The starting design is an 82-residue minibinder that lays its β-strands against the strands and loops of its target, a DUF3558 domain-containing protein from Streptomyces.

Target sequence: MLTAAAGCSPDEQTNDQSKPVCDGKLKGDVFDTLVGDSGVADEKVSKFSPNEWTAGGYCYLYGKKHAVEIDYLWRSDSTSDLDRYRSPGPSTVKTFKVGPTTGYLERPKVRVAAGNVNQNRAWLALPCPIPGEKTRDHAMLEIEVKEPPPARSVDDSLSKAFISALTIATSYLGDEVFKCSASPSAAAPGAASPTASSG

Starting binder: MYKVRVFIFELDGDLYVTIKIFDQEGNRVRELAELYVIITIDDDDKEGEVEVETEDGIEVYVRFERDDDGKFEVAEVEVKKD

Predicted complex (target, then binder):
Amino acid sequence: MLTAAAGCSPDEQTNDQSKPVCDGKLKGDVFDTLVGDSGVADEKVSKFSPNEWTAGGYCYLYGKKHAVEIDYLWRSDSTSDLDRYRSPGPSTVKTFKVGPTTGYLERPKVRVAAGNVNQNRAWLALPCPIPGEKTRDHAMLEIEVKEPPPARSVDDSLSKAFISALTIATSYLGDEVFKCSASPSAAAPGAASPTASSG
Amino acid sequence: MYKVRVFIFELDGDLYVTIKIFDQEGNRVRELAELYVIITIDDDDKEGEVEVETEDGIEVYVRFERDDDGKFEVAEVEVKKD
């Protein structure tokens, strides 16, 4: 006799013990590693859980000795070749993949009054139609994890933390919030077939 | 219309100020510049200010003050282009 018991089968789920950050939307131990020492002590967040369309948003994470910004921006200017958003800059120290998208870790020098100092930046740009916008020349969602000055030297551990944080942020913003690749309704209107041999 | 985002991180007697400048026309937003300023402060300083200019002639003034918790927060931002 087979008993069709109610759904009492336990599902084993891995619990993440780190505190979520950025309005509770980003989960992972990496964010505490990213700001070092005692982990994330505070945050400032704007437009990181949008209920409506917004052109950009940010989450600043504060640790004891380091601070990091996670942000996104739709690239909507008409001044640049789209390839600039997908090409490494001269300060690139590592190239990596997040799904089909190429990301870059760089240490650019930035000007301050007394000279130049470094920052750390892990970034990518992915095709993503802006919801409701029909006439944008560029539909690229740029996502970055940035350590402004004072920026650490990047060893393998910090490099992995930047890449992991960017991967998590990209999954949240690109897949969950803006649905860049998972929904046909999020595709740009009139997207052409990838095969044009019948024409 | 110009919009400005300011990020302040205080460490070991210095303020690390990040200033991002955006151009917003309706729903279209374009980042114009990201600037960094380092300011040395004393423990007794209750306020400070910075004035910066982009290569395109956009001038930004930021004044900041310590709040009730002793953290520097933005008190005033002015932006213009000649």

On the binder's first strand, F7 and F9 cover the target surface around Y62 and A67. Binder Y16 and Y36 meet the target's proline loop, P148 to P150, while binder K20 forms salt bridges with target E69, D71 and E144. All structures and outcomes here come from a predictive model, and real binding may differ. Every mutation is in the binder, and each mutant is compared with its parent, the best design so far.

The first mutant combines Y36R and I38A. Y36 rests against target V110, P148 and P149 and hydrogen-bonds to Q119, and I38 touches target V112. The pair is predicted to diminish binding greatly. R36 keeps the hydrogen bond but leaves P148 and sits near the positive target K146, while A38 has no lasting contact. Lost nonpolar contact and charge repulsion may both contribute.

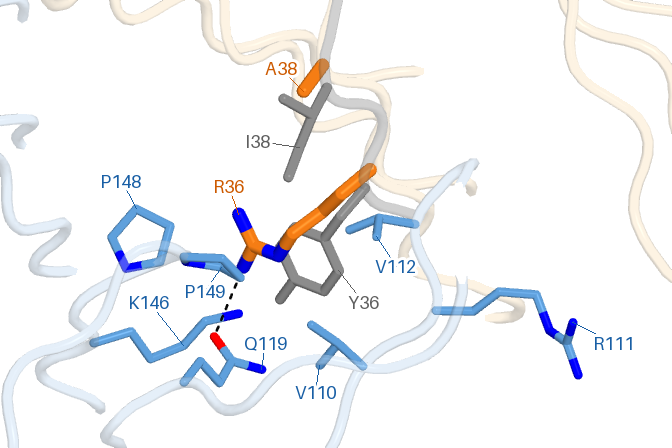
Y36R and I38A, with old side chains in gray, new ones in orange, and target residues including V110, V112 and K146 in blue. Dashes in these pictures mark polar contacts in a single prediction; only those that persist from model to model count as bonds in the text.

F7L and F9Y alter neighboring rings: F7 lies against target Y60, Y62, A67 and P148, and F9 against target Y62 and K65 to A67. The calculation strongly disfavors this mutant. L7 loses A67, while Y9 keeps its neighbors and adds hydrogen bonds to the target backbone from K64 to H66. Such bonds replace bonds to water, so they may offer little compensation for a poorer fit.

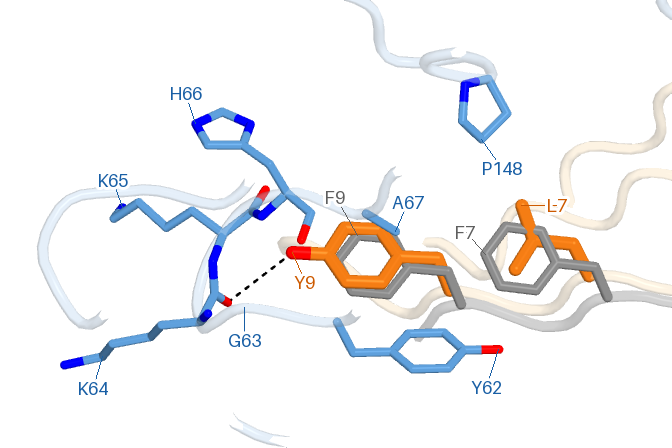
F7L and F9Y beside target Y62 to A67 and P148.

F7E puts a charge where F7 meets target Y60, Y62, A67 and P148, and R28P replaces an arginine that grazes target S76 and D77. This mutant underperforms badly in silico. The model cannot place it reliably, so its contacts are unknown. Burying a carboxylate could be costly, as could putting proline, which lacks a backbone NH, in a strand.

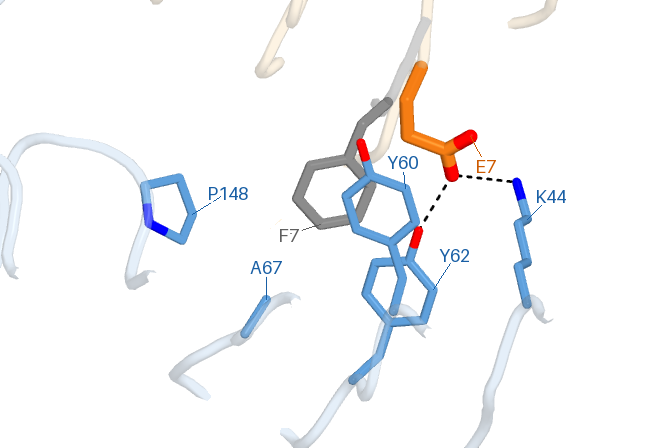
F7E with target Y60, Y62, A67 and P148.

In Y16L with V29Y, the outgoing tyrosine leans on target P149 and P150, and the valine on target A55. Predicted binding is much diminished. L16 shifts to target P148 and P149, Y29 still reaches only A55, and binder K20 loses its bridge to target E144. The larger residue at 29 finds no new partner and may nudge the binder out of position.

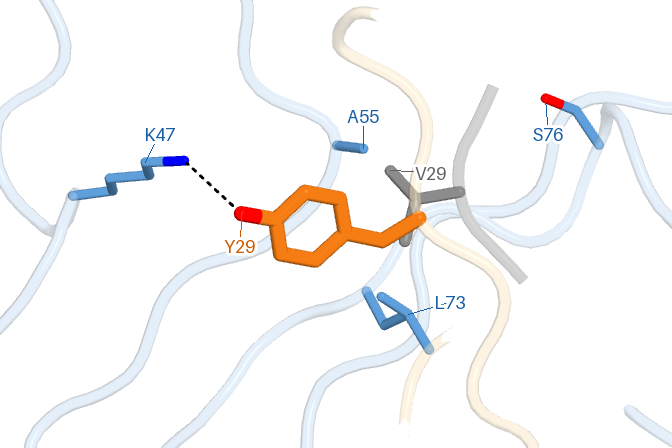
V29Y near target A55, L73 and S76.

Y16D and Y36A replace both tyrosines along the target's P148 to P150 loop, the second of which also reaches target V110 and Q119. The combination is heavily disfavored by the calculation. No dependable binding arrangement emerges. Aspartate and alanine together probably leave too little nonpolar surface to cover these prolines.

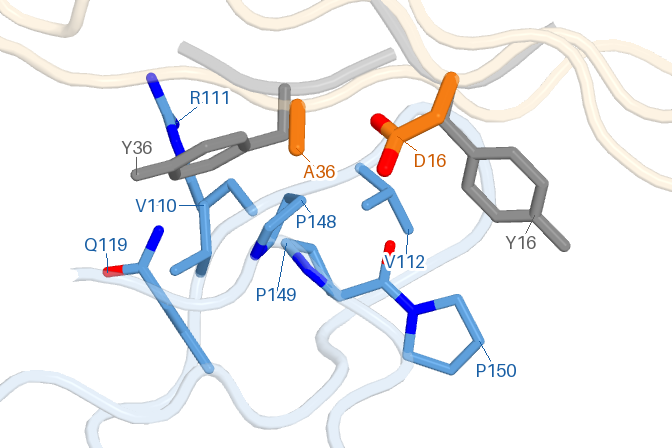
Y16D and Y36A with target V110, Q119 and P148 to P150.

Y16L returns with E73Y, changing the ring on target P149 and P150 and the glutamate paired with target K44. The mutant underperforms its parent in silico. L16 now touches only target P148, and Y73 finds no stable partner. Either loss could matter. The setback is smaller than with Y16L and V29Y, suggesting that V29Y is the more damaging companion.

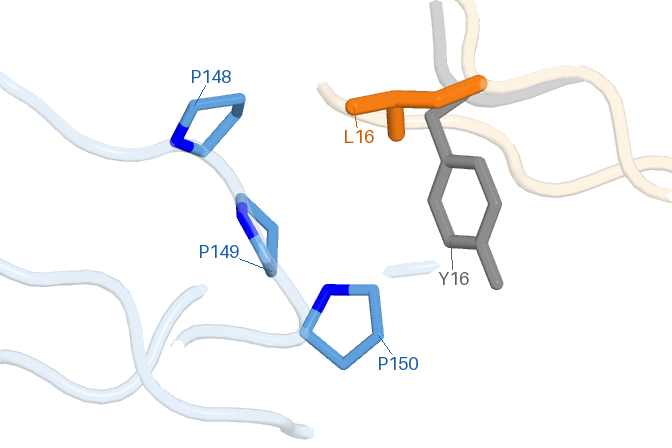
Y16L beside target P148, P149 and P150.

F7T shortens the side chain spanning target Y60, Y62, A67 and P148, while R28K changes one that skims target S76 and D77. A large drop in binding is predicted. T7 retains only Y60, and K28 makes no consistent contact. Threonine seems too small and polar to fill the ring's space, though its effect is not isolated.

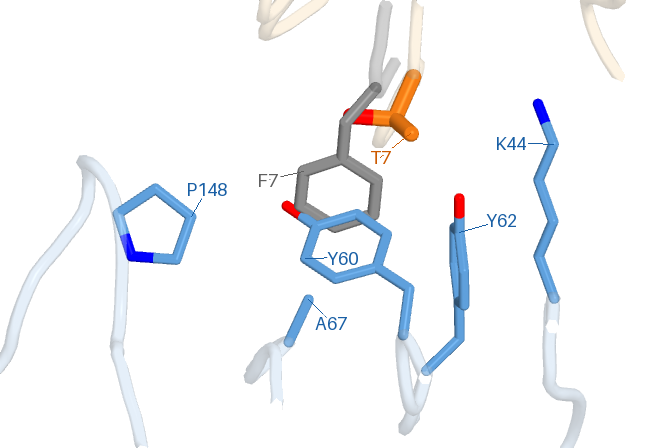
F7T among target Y60, Y62, A67 and P148.

F9V comes with R30K. F9 covers target Y62, K65, H66 and A67, whereas R30, on the third strand, only brushes target D77. The calculation disfavors the pair. V9 reaches A67 alone, and K30 has no regular partner. Since the arginine had little contact to lose, the likelier cause is that valine is too short to span the target loop.

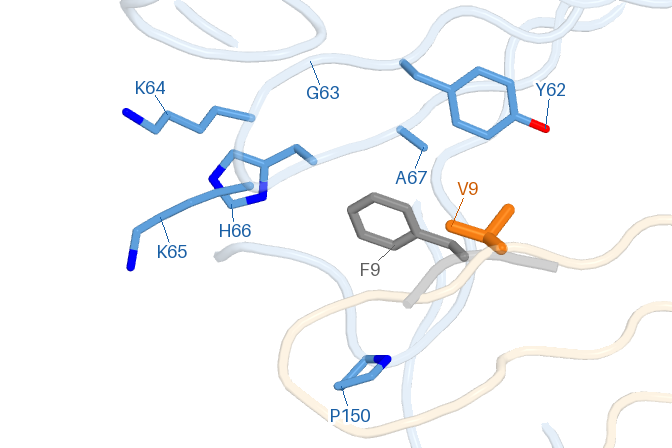
F9V beside target Y62 to A67 and P150.

F7M replaces the ring against target Y60, Y62, A67 and P148, and Y36V replaces the tyrosine contacting target V110, Q119, P148 and P149. Together they are predicted to boost binding, and this mutant becomes the parent. M7 keeps all of F7's partners and adds target V68. V36 gives up Q119 and P148 but gains target V112 and a backbone-to-backbone hydrogen bond with target R111. Flexible methionine may fit its site more closely, and compact, strand-favoring valine may let the backbones approach. Neither can be credited alone.

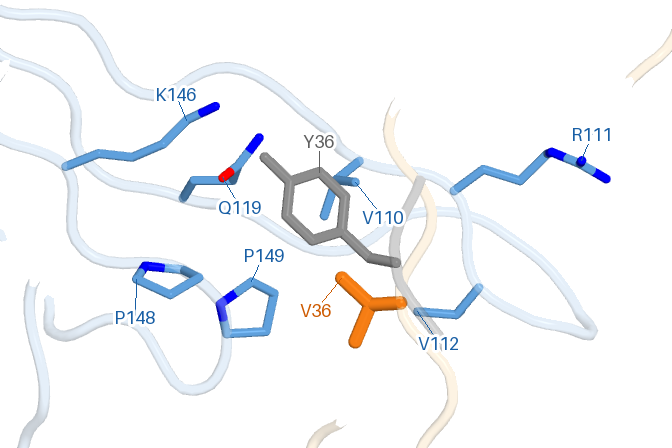
Y36V with target V110, R111, V112 and P149.

F9L and Q24K act on the first and second strands. In this parent F9 touches target P150 as well as Y62 and K65 to A67, and Q24 just reaches target A55. In silico, the mutant underperforms. L9 loses Y62 and K65, and K24 lands near the like charge of target K47. Binder E55 gains a salt bridge to target R111, but binder F22 and E31 part from target L73 and R75, respectively. Thinner coverage of the loop and repulsion between the lysines are both plausible causes.

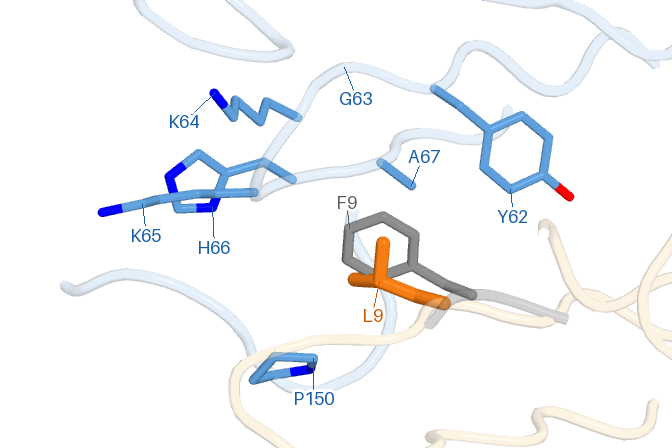
F9L with target Y62, K65, H66, A67 and P150.

On the sixth strand, K71P and E73F change two residues that form salt bridges, K71 with target D42 and E73 with target K44. Binding is predicted to diminish sharply. The model gives no trustworthy placement for this mutant. Neither new side chain can pair with a charge, and proline may also distort the strand, so the cost could lie in the interface, the fold or both.

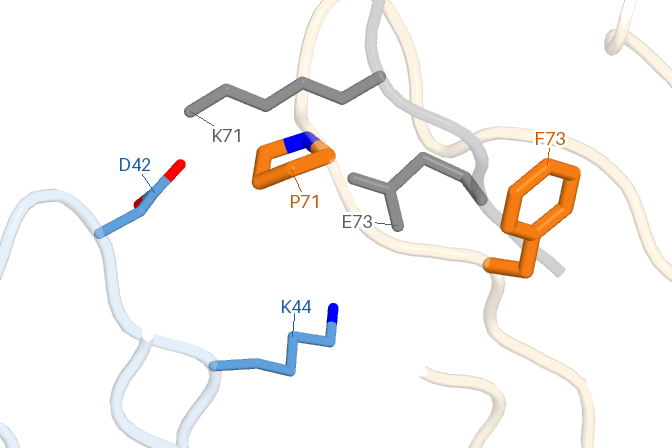
K71P and E73F opposite target D42 and K44.

F9M swaps the ring on target Y62, K65 to A67 and P150 for a flexible chain, while E73N neutralizes the partner of target K44. The calculation disfavors this mutant by a wide margin. M9 loses Y62, and N73 holds K44 through a hydrogen bond only. Binder L11 picks up target P150, but the salt bridges from binder E31 and K71 disappear, along with V36's backbone bond. Such scattered losses suggest that the whole binder shifts. Methionine, accepted at position 7, need not suit another phenylalanine's site.

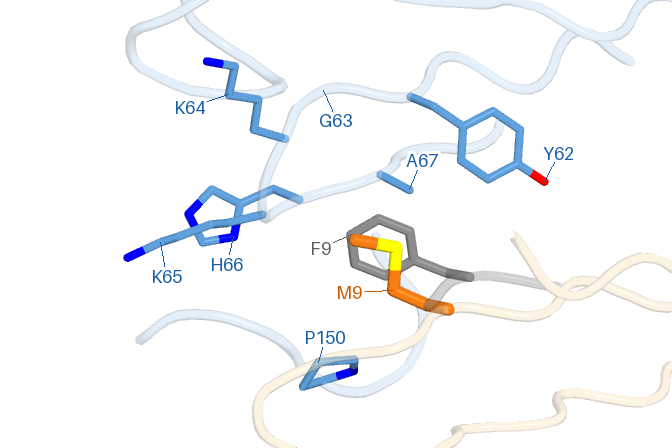
F9M near target Y62 to A67 and P150.

R5F and V6I sit side by side on the first strand, where R5 lies along target Y58 and V6 has only glancing contact with target Y60. The mutant underperforms severely in silico, and its position on the target is too uncertain for contacts to explain why. Valine to isoleucine is a mild change, so suspicion falls on the replacement of a long, charged arginine by a rigid ring, but the two are not tested apart.

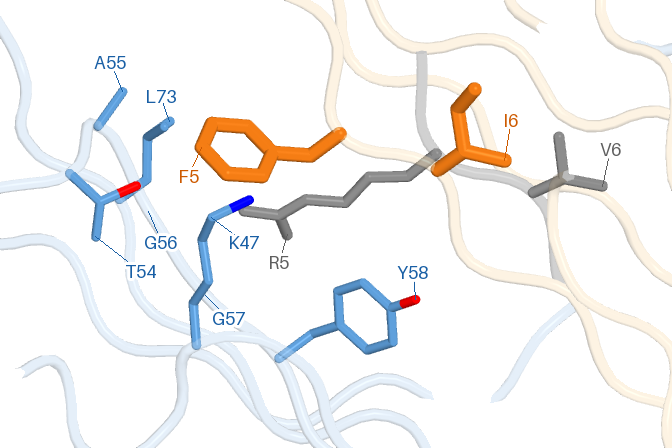
R5F and V6I with target K47, T54 to Y58 and L73.

R28F and R30Q replace two third-strand arginines. R28 lightly touches target S76, and R30 has no persistent target partner. The pair is predicted to diminish binding substantially, and no reliable complex results. The parent's sparse contacts here do not explain so large an effect. Removing two positive charges and exposing a nonpolar ring might matter, but that is conjecture.

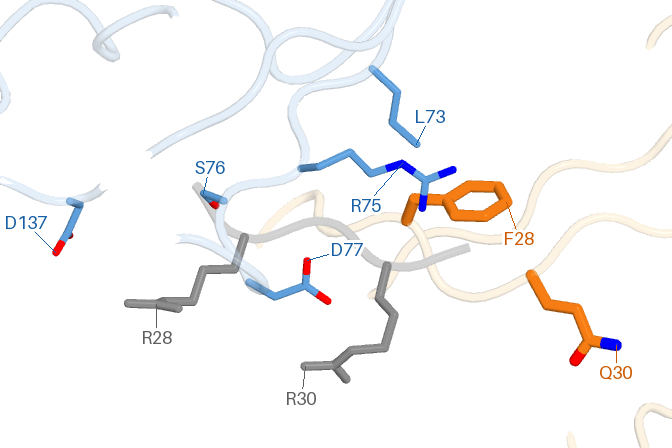
R28F and R30Q, overlaid on the parent's pose, near target R75, S76 and D77.

N27R and V29A lie in the same region. N27, in a loop, touches target W53 and hydrogen-bonds to E133, and V29 sits against target A55 and L73. This mutant is favored by the calculation and becomes the parent, carrying F7M and Y36V with it. R27 keeps W53 and trades E133 for target I130. A29 keeps L73 and forms backbone-to-backbone hydrogen bonds with target W74 and S76. Binder Q24 settles onto target A55 and binder R28 onto target R75 and S76, although binder E31 loses its bridge to R75. A small side chain at 29 may let the strand draw close enough to pair with the target, which would fit the poor showing of the V29Y mutant, but R27 may contribute too.

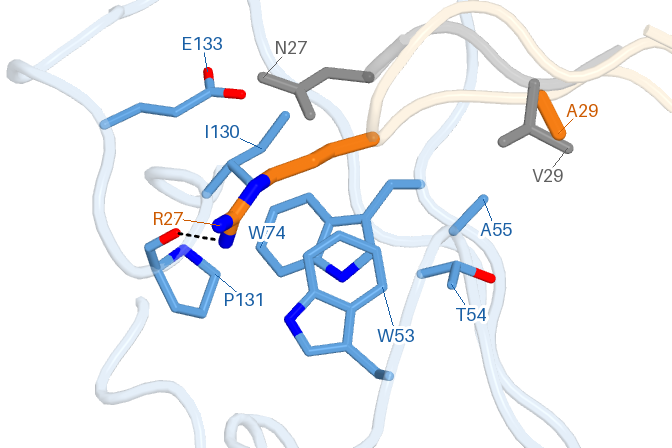
N27R and V29A with target W53, A55, W74, I130 and E133.

F9Y adds a hydroxyl to the ring on target Y62, K65 to A67 and P150, and Y16S shortens the residue on target P149 and P150. Computed binding is greatly diminished. Y9 and S16 hydrogen-bond to the target backbone at K65 and P149, respectively, but neither touches P150. Binder T18 and R28 also lose contact with target P148 and R75, and V36 loses its backbone bond. As in the earlier F9Y mutant, new hydrogen bonds do not appear to repay lost nonpolar contact.

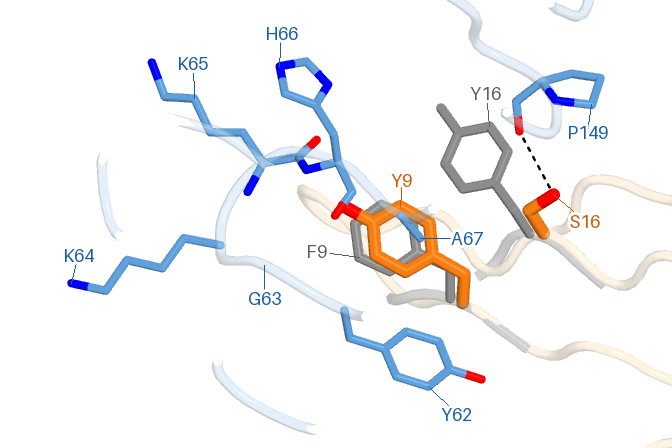
F9Y and Y16S beside target Y62 to A67 and P149.

L11Y enlarges a first-strand residue resting on target K65. Its companion, E34H, replaces a third-strand glutamate that touches target V110, hydrogen-bonds to Q119 and forms a salt bridge with K146. The result underperforms the parent in silico. Y11 gains no partner, while H34 keeps V110, loses Q119 and meets K146 through close contact and a hydrogen bond. Binder T18 and R28 again slip off target P148 and R75. A mostly neutral histidine is probably a poorer match for the lysine than a carboxylate is.

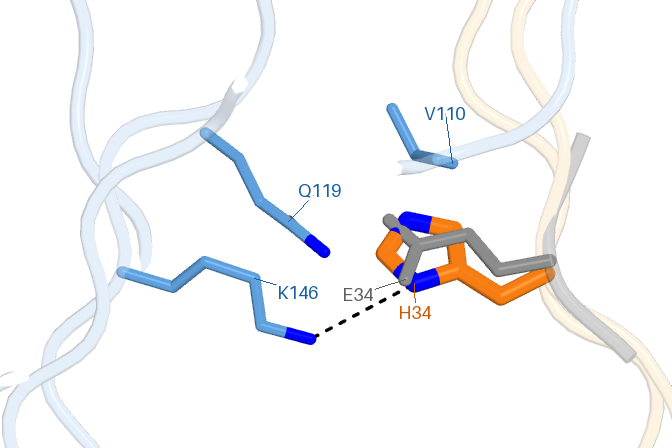
E34H with target V110, Q119 and K146.

M7Y puts a ring back where methionine meets target Y60, Y62, A67, V68 and P148, and E34T changes the glutamate engaging target V110, Q119 and K146. The calculation disfavors the combination. Y7 keeps Y60 and P148 and hydrogen-bonds to target E69, but leaves Y62, A67 and V68. T34 retains only V110, and binder T18 loses P148. The hydroxyl may steer the ring out of its nonpolar site, and threonine has neither the length nor the charge to bridge to K146.

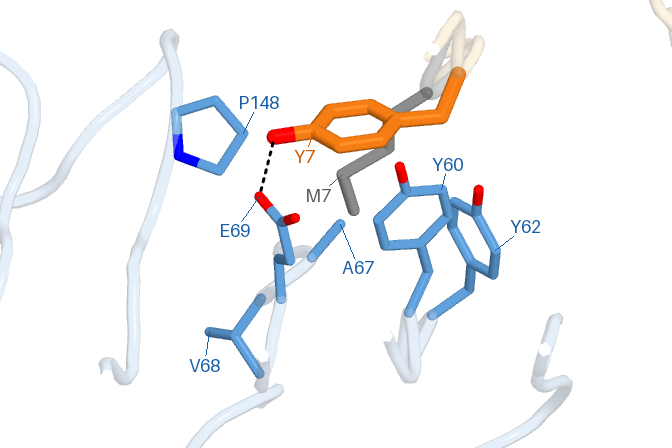
M7Y among target Y60, Y62, A67, V68, E69 and P148.

The best design overall carries F7M, N27R, V29A and Y36V. It far outperforms the starting design in silico, and its interface is predicted with confidence.

Final binder: MYKVRVMIFELDGDLYVTIKIFDQEGRRARELAELVVIITIDDDDKEGEVEVETEDGIEVYVRFERDDDGKFEVAEVEVKKD

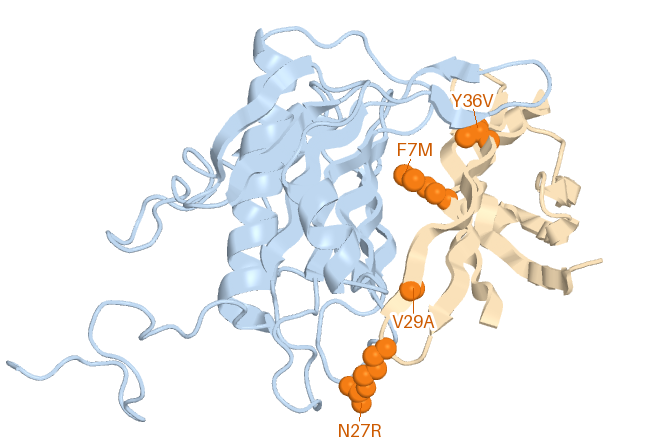
The final complex, with the target in pale blue, the binder in pale orange, and the side chains that differ from the start as orange spheres.

The predictions favor a binder that covers the target's Y60, Y62, A67 and proline loop with well-fitted nonpolar surface. That means flexible methionine at binder position 7, phenylalanine at 9, and tyrosine at 16 to lie on the prolines. On the third strand they favor compact side chains, alanine at 29 and valine at 36, with the binder's backbone hydrogen-bonding to target W74, S76 and R111, and a long arginine in the preceding loop at 27 reaching target W53 and I130. Because the mutations come in pairs, each of these preferences is an inference.

Around those contacts, the favored design keeps complementary charges: binder K20 against target E69, D71 and E144, binder E34 against K146, and binder K71 and E73 against D42 and K44. It also keeps its arginines at 5, 28 and 30. The predictions argue against short polar or charged residues at 7 and 16, smaller side chains at 9, bulk at 29, proline within strands, and positive charges beside the target's lysines. They also argue against giving up nonpolar contact or a salt bridge merely to gain a side-chain hydrogen bond.